# Swaps in a minibinder against an Actinomycetota DNA-binding protein

The binder covered two glycine-containing loops of its target, a DNA-binding protein from Actinomycetota, and the start of the helix after each. This surface offered exposed backbone and proline rings, flanked by positively charged side chains.

Target sequence, possibly one domain of the protein: MADGTEQSSEPIDHFPKGTGRPAAGAFFAAGYRSLNELAGASESELAALHGVGPKALRIAKEALAERGLGLRP

Starting binder, 90 residues: SLPLSPDEREDLLFFLRSVGAGMREAGEAESNIEDVLRAIARRAAGRALPREEGLREMLRILRYEMGFDEEEIEEITRHVLAEIERRLAA

Co-folded model of the target and the binder:
Amino acid sequence: MADGTEQSSEPIDHFPKGTGRPAAGAFFAAGYRSLNELAGASESELAALHGVGPKALRIAKEALAERGLGLRP
Amino acid sequence: SLPLSPDEREDLLFFLRSVGAGMREAGEAESNIEDVLRAIARRAAGRALPREEGLREMLRILRYEMGFDEEEIEEITRHVLAEIERRLAA
């Protein structure tokens, strides 16, 4: 198993650059452990998380869209 | 430990308003803005905080309490400085 020991447990390392440590932490606390896991999540519910602002949401939506995914409106 | 003078209080409020506006322009969460402003006010606790020292405290809070990286801090700082300049020119 060549592997998980190099993968960071820091929330910020699992979300796009510019997400911000507070928003990444809020995503982890809400149970989302990576960008892809945000797919299909309610945008309004994510916006209500402490530390998640307009910049973090825009970055998440743009990154998901590049992968053919999105947030639920 | 003496209360802030009217001028010292106005300087603090000017700085806090500038930080809040700059962070909001940078797209930060209102909860993050509130946390930073509260932390700055706590460090000013009953004493004057000149704008240069206030800016140093803001940078320390952003890096060590909020955990922002260098590029995020630079972006926020750019917006705060622009807001200060705008308000001084008004």

All structures and outcomes here were predicted by computation, and none was measured. Target residues are always marked as such, and all others belong to the binder.

At the start, G27, A29, S31 and N32 lay along the target's H50 to K55 stretch. G67, F68, E71 and E72 met the target's K17 to P22 stretch, and E75 formed a salt bridge with target K55.

## 1. F68Y

F68Y increased predicted affinity and became the running best. In the loop between helices 3 and 4, phenylalanine had rested on target P22, whereas tyrosine lay against target G20. Glycine leaves its backbone open to a flat ring, which may have suited this placement, but the added hydroxyl showed no hydrogen bond to the target.

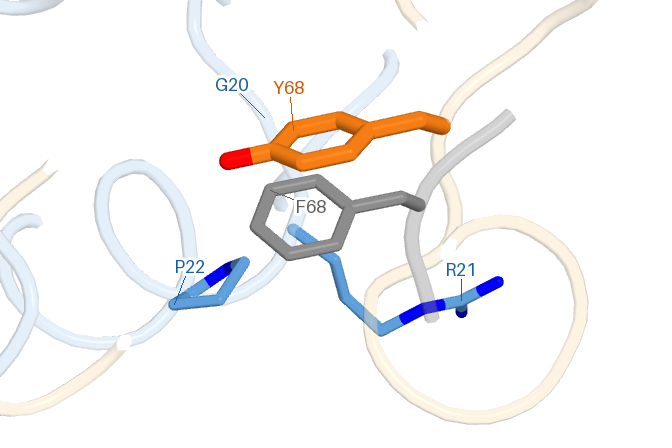
F68Y, with the old side chain in gray, the new one in orange and target G20, R21 and P22 in blue. In every panel, a dashed line is a polar contact in that particular model; only those that persist from model to model count as bonds in the text.

## 2. N32H+M66I+D69F

With N32H+M66I+D69F, predicted affinity decreased sharply, and the mutant could not be placed reliably. N32 in helix 2 had touched target P22 and hydrogen-bonded to the backbone of target G51. M66 in helix 3 had paired backbones with target R21, while D69 only grazed target K17. Either hydrogen bond may have been disturbed.

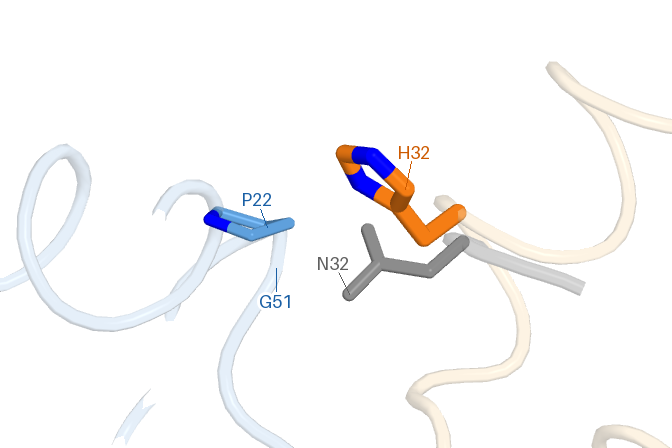
N32H beside target P22 and G51.

## 3. L2P+E65W+D69E

Predicted affinity increased with L2P+E65W+D69E, and all three swaps were kept. E69 now lay against target K17, which the shorter aspartate had scarcely reached. Position 2 still had no steady contact, and position 65 still only brushed target R21. Elsewhere, E72 gained a salt bridge to target K55, while A29 left target V52 and S31 lost its hydrogen bond to target G51. A longer acid beside a lysine plausibly helped, though it was not tested alone.

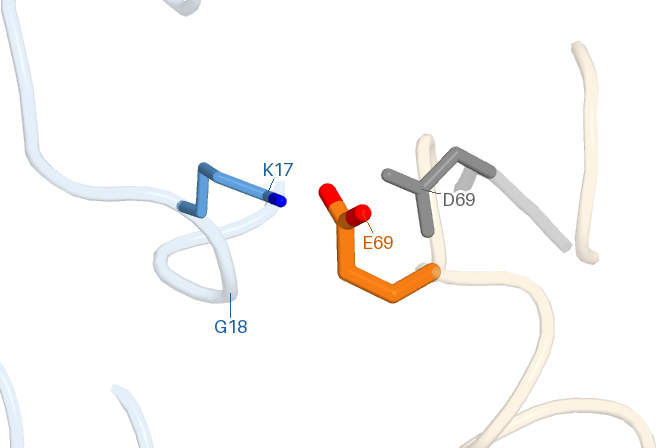
D69E near target K17 and G18.

## 4. Y64W+Y68T

Y64W+Y68T brought a large decrease in predicted affinity and left the binding geometry uncertain. Y64 in helix 3 had hydrogen-bonded to target R21 through its backbone, and Y68 by now only skimmed target K55. Extra bulk in the helix or loss of the loop's ring could have been responsible.

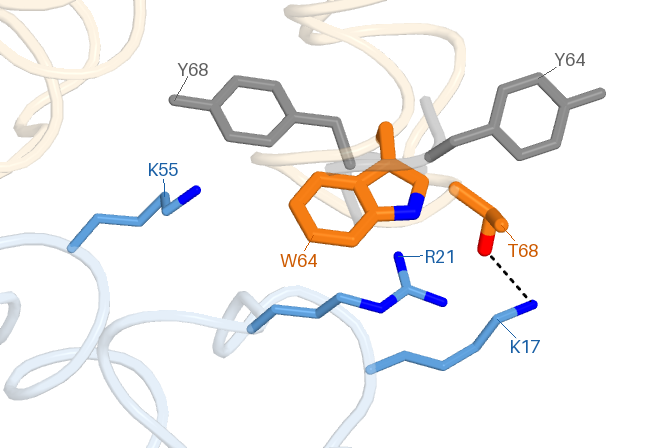
Y64W and Y68T with target K17, R21 and K55.

## 5. R60A

R60A alone decreased predicted affinity greatly. Neither arginine nor alanine at this helix 3 position made steady contact with the target, so the contacts did not explain the result. The arginine may have supported the binder's own fold.

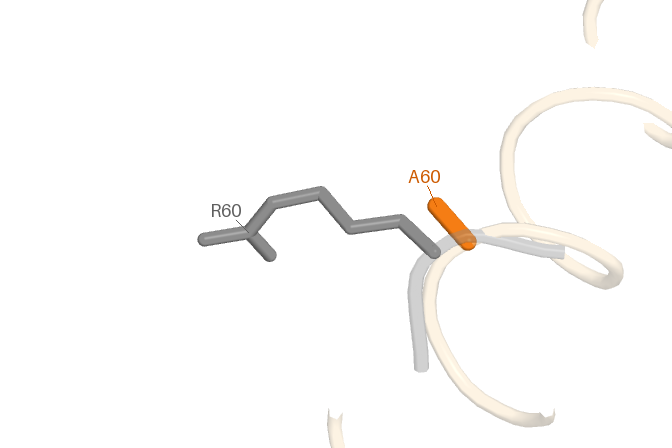
R60A, with no target residue near enough to draw.

## 6. M66L+E69R+E72M

For M66L+E69R+E72M, predicted affinity decreased. L66 stayed on target P22, but its backbone partner shifted from target R21 to target G20. R69 hydrogen-bonded to the backbone of target K17, and M72 in helix 4 touched target K55 without the former salt bridge. W65 and Y68 settled against target R21 and K55, respectively. Losing two acids beside a positive surface may have outweighed those gains.

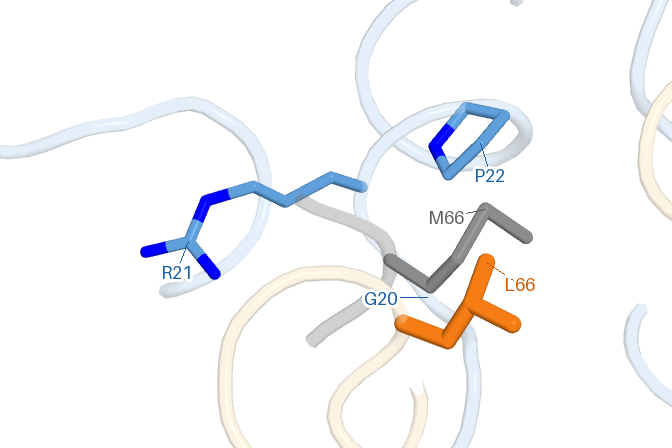
M66L alongside target G20, R21 and P22.

## 7. G27F+E72T

Predicted affinity decreased steeply with G27F+E72T, and no dependable complex emerged. G27, in the loop after helix 1, had paired backbones with target K55, the lysine that E72 held by a salt bridge. A phenyl ring may have crowded that close approach, and threonine could not supply the charge.

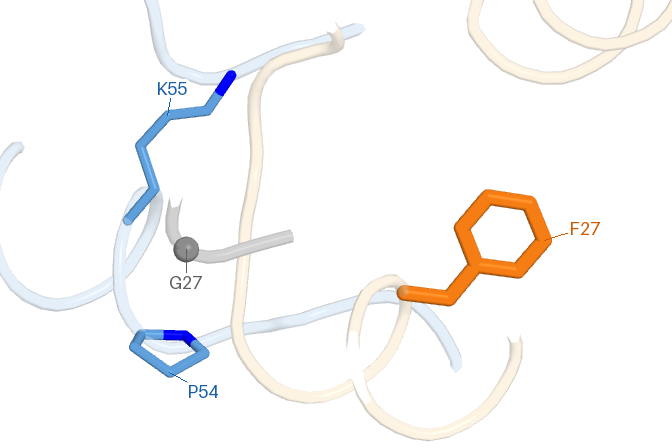
G27F laid onto the earlier design's pose, with target P54 and K55.

## 8. A29R+S31A

A29R+S31A decreased predicted affinity by a wide margin, leaving the binder's position unresolved. Loop residue A29 had sat against target G51, and S31 in helix 2 had lightly touched target H50 and G51. A long, positive arginine probably fitted poorly in a methyl group's place, although S31A may have contributed.

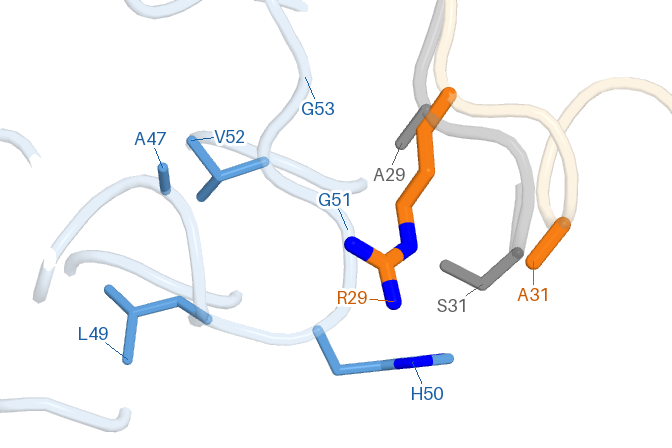
A29R and S31A facing target H50, G51, V52 and G53.

## 9. A29V+N32D+E72G

A large decrease in predicted affinity followed A29V+N32D+E72G, with no trustworthy docking. Aspartate lacks the amide hydrogens with which N32 presumably bonded to the backbone of target G51. Valine also added bulk beside that glycine, and E72G removed the acid paired with target K55. Any of these could have mattered.

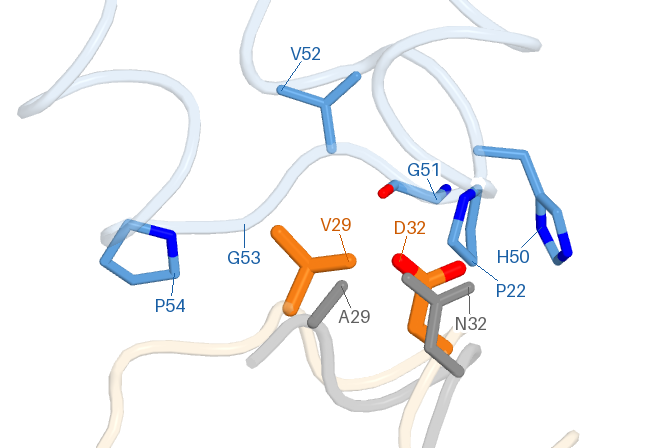
N32D and A29V on the earlier design's pose, near target P22, G51 and V52.

## 10. N32Q+E69F

N32Q+E69F sharply decreased predicted affinity and gave no reliable arrangement. Glutamine kept the amide but lengthened its reach, perhaps too much for the space N32 had filled between target P22 and G51. Phenylalanine also removed the negative charge beside target K17.

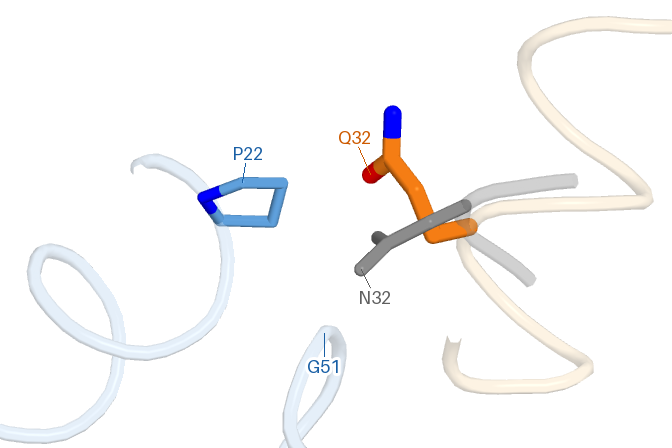
N32Q next to target P22 and G51.

## 11. E28L+L59E

E28L+L59E increased predicted affinity, and both swaps joined the running best. Loop residue 28 remained marginal, grazing target G51, P54 and K55 before and target G53 and K55 afterward. Position 59 in helix 3 had no steady contact either way.

Elsewhere, W65 gained packing against target P22, and Y68 against target G18 and G20. N32 lost its packing against target G51, and E72 its salt bridge. The benefit may therefore have come indirectly, through a reseating of the binder.

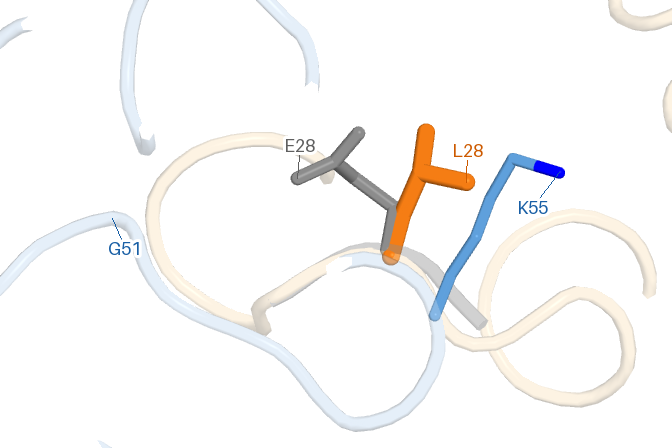
E28L with target G51 and K55.

## 12. G27W+E72Y

With G27W+E72Y, predicted affinity decreased greatly, and the complex was poorly defined. G27 had still paired backbones with target K55, while E72 had come to rest on target G18. Both sites lay close to target backbone and may have lacked room for large rings.

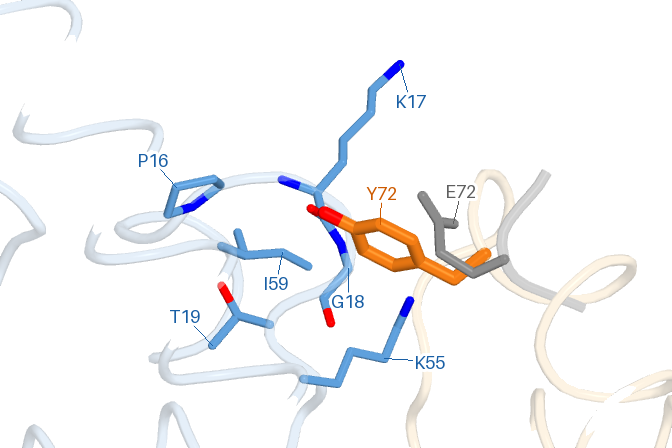
E72Y on the earlier design's pose, near target K17, G18, T19 and K55.

## 13. A29P+E69Y

A29P+E69Y produced a steep decrease in predicted affinity and no credible placement. A29 had fitted against target G51 and V52, and E69 had by now formed a salt bridge with target K17. Proline may have distorted the loop, and tyrosine could not keep the charge pair.

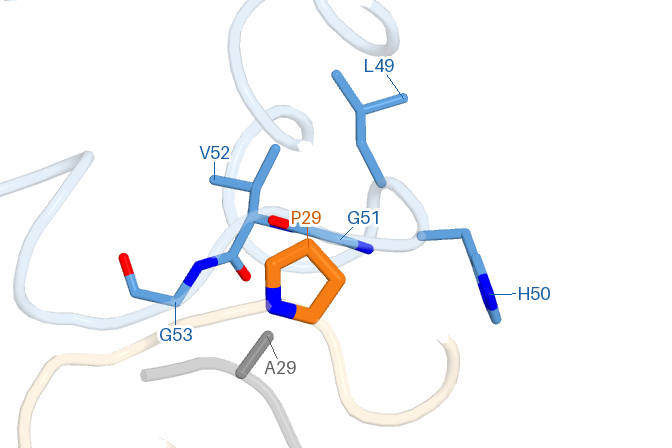
A29P on the earlier design's pose, beside target H50, G51 and V52.

## 14. Y68H+E69D

Predicted affinity decreased with Y68H+E69D. Histidine only brushed target G18, G20 and K55, which tyrosine had covered, and aspartate lost the salt bridge to target K17. E72 gained a hydrogen bond to the backbone of target G18. Both smaller side chains seemed to fall short of their partners.

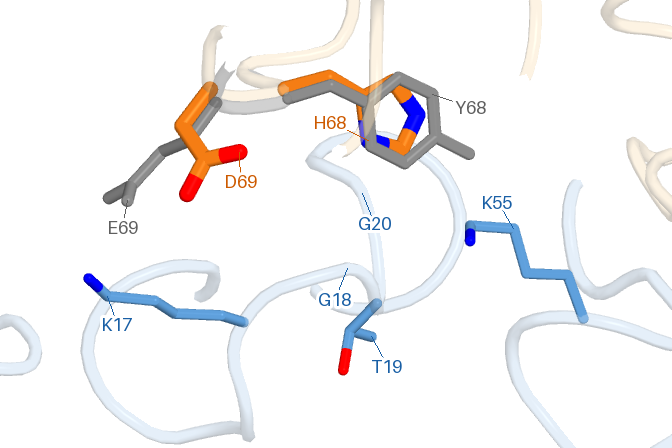
Y68H and E69D with target K17, G18, G20 and K55.

## 15. Y68F

Y68F left predicted affinity essentially unchanged, and the running best kept tyrosine. Phenylalanine covered the same target residues, G18, G20 and K55. In this background the ring appeared sufficient, so tyrosine's earlier advantage probably depended on the surrounding sequence.

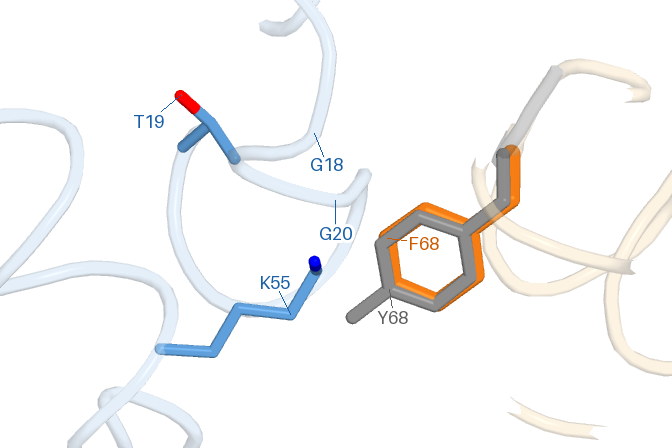
Y68F against target G18, T19, G20 and K55.

## 16. G27W+W65Q+E69R

G27W+W65Q+E69R decreased predicted affinity heavily, with no convincing binding mode. The swaps added bulk at the backbone pairing with target K55, removed the tryptophan on target P22 and reversed the charge facing target K17. Their separate costs could not be told apart.

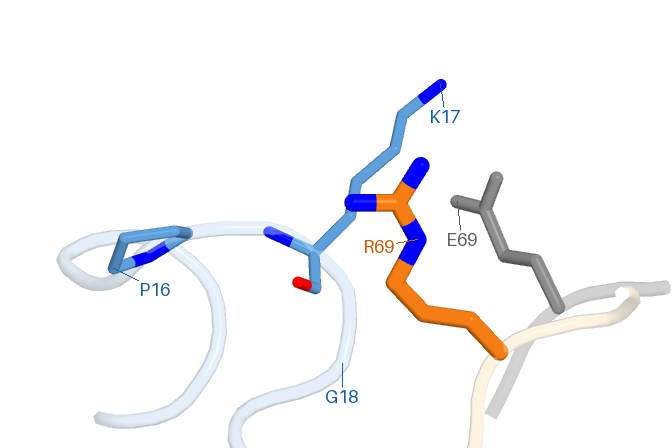
E69R on the earlier design's pose, with target P16, K17 and G18.

## 17. A26F+E75M

The decrease in predicted affinity with A26F+E75M was large. F26 in helix 1 pressed against target K55, which alanine had hardly touched, but M75 in helix 4 lost the salt bridge to it. W65, Y68 and E69 also lost packing against target P22, G18 and K17, respectively, though S31 regained its hydrogen bond to target G51. The new contacts apparently could not offset these losses.

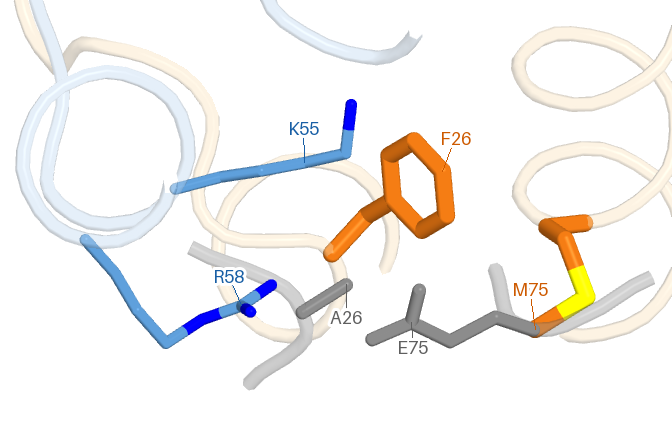
A26F and E75M near target K55 and R58.

## 18. Y64A+E69S

Y64A+E69S decreased predicted affinity. A64 kept the backbone hydrogen bond to target R21, whereas S69 lost both packing and salt bridge with target K17. E72 gained a hydrogen bond to the backbone of target G18. The missing charge pair was a likely cost, though Y64 may also have had a structural role.

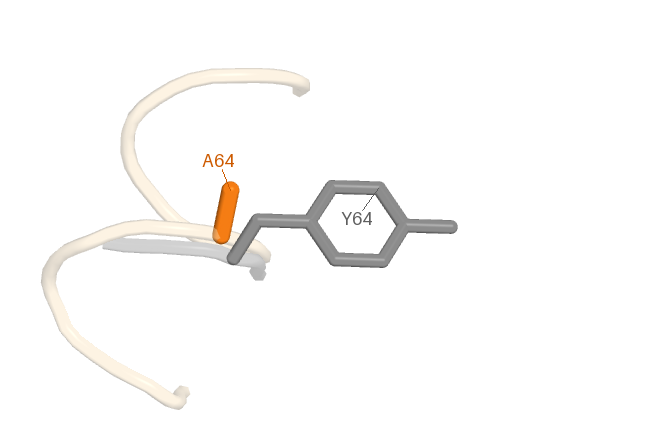
Y64A, with no target residue close enough to show.

## 19. A26T+Y68W+E72R

Predicted affinity decreased sharply for A26T+Y68W+E72R, whose position on the target was uncertain. A26 had grazed target K55, Y68 had covered target G18, G20 and K55, and E72 had touched target G18. Tryptophan may have been too large, or arginine repelled by the nearby target lysines.

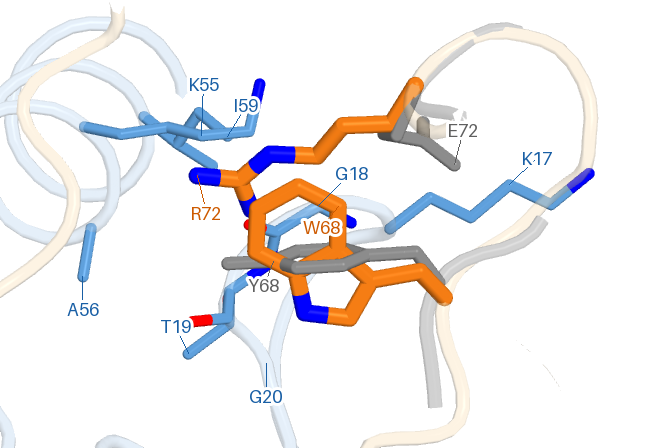
Y68W and E72R on the earlier design's pose, with target K17, G18, G20 and K55.

## What the target wants from a binder

The overall best was mutant 11, carrying L2P+E28L+L59E+E65W+F68Y+D69E relative to the start. Its predicted affinity was far higher than the starting design's, and its interface was modelled with confidence.

Final binder: SPPLSPDEREDLLFFLRSVGAGMREAGLAESNIEDVLRAIARRAAGRALPREEGLREMERILRYWMGYEEEEIEEITRHVLAEIERRLAA

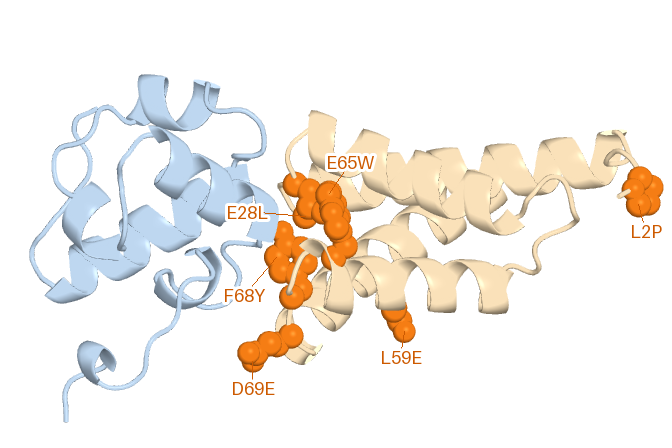
The final complex, with the target pale blue, the binder pale orange and side chains that differ from the start as orange spheres.

The predictions favored close backbone contact. Along the target's G51 to K55 stretch, this meant glycine at 27, a small alanine at 29 and asparagine's short amide at 32. At target R21, the backbones of Y64, W65 and M66 supplied hydrogen bonds, with W65 and M66 also covering target P22.

They also favored a six-membered aromatic ring at 68, tyrosine or phenylalanine, over target G18 and G20, and glutamates at 69 and 75 to reach target K17 and K55.

The predictions disfavored mutants with added bulk at 27 or 29, a replacement for N32, or a lost acid at 69, 72 or 75. Those swaps always came with others, so each preference remains an inference. R60A was the only swap to decrease predicted affinity on its own, a warning that a residue without steady target contact may still be worth keeping.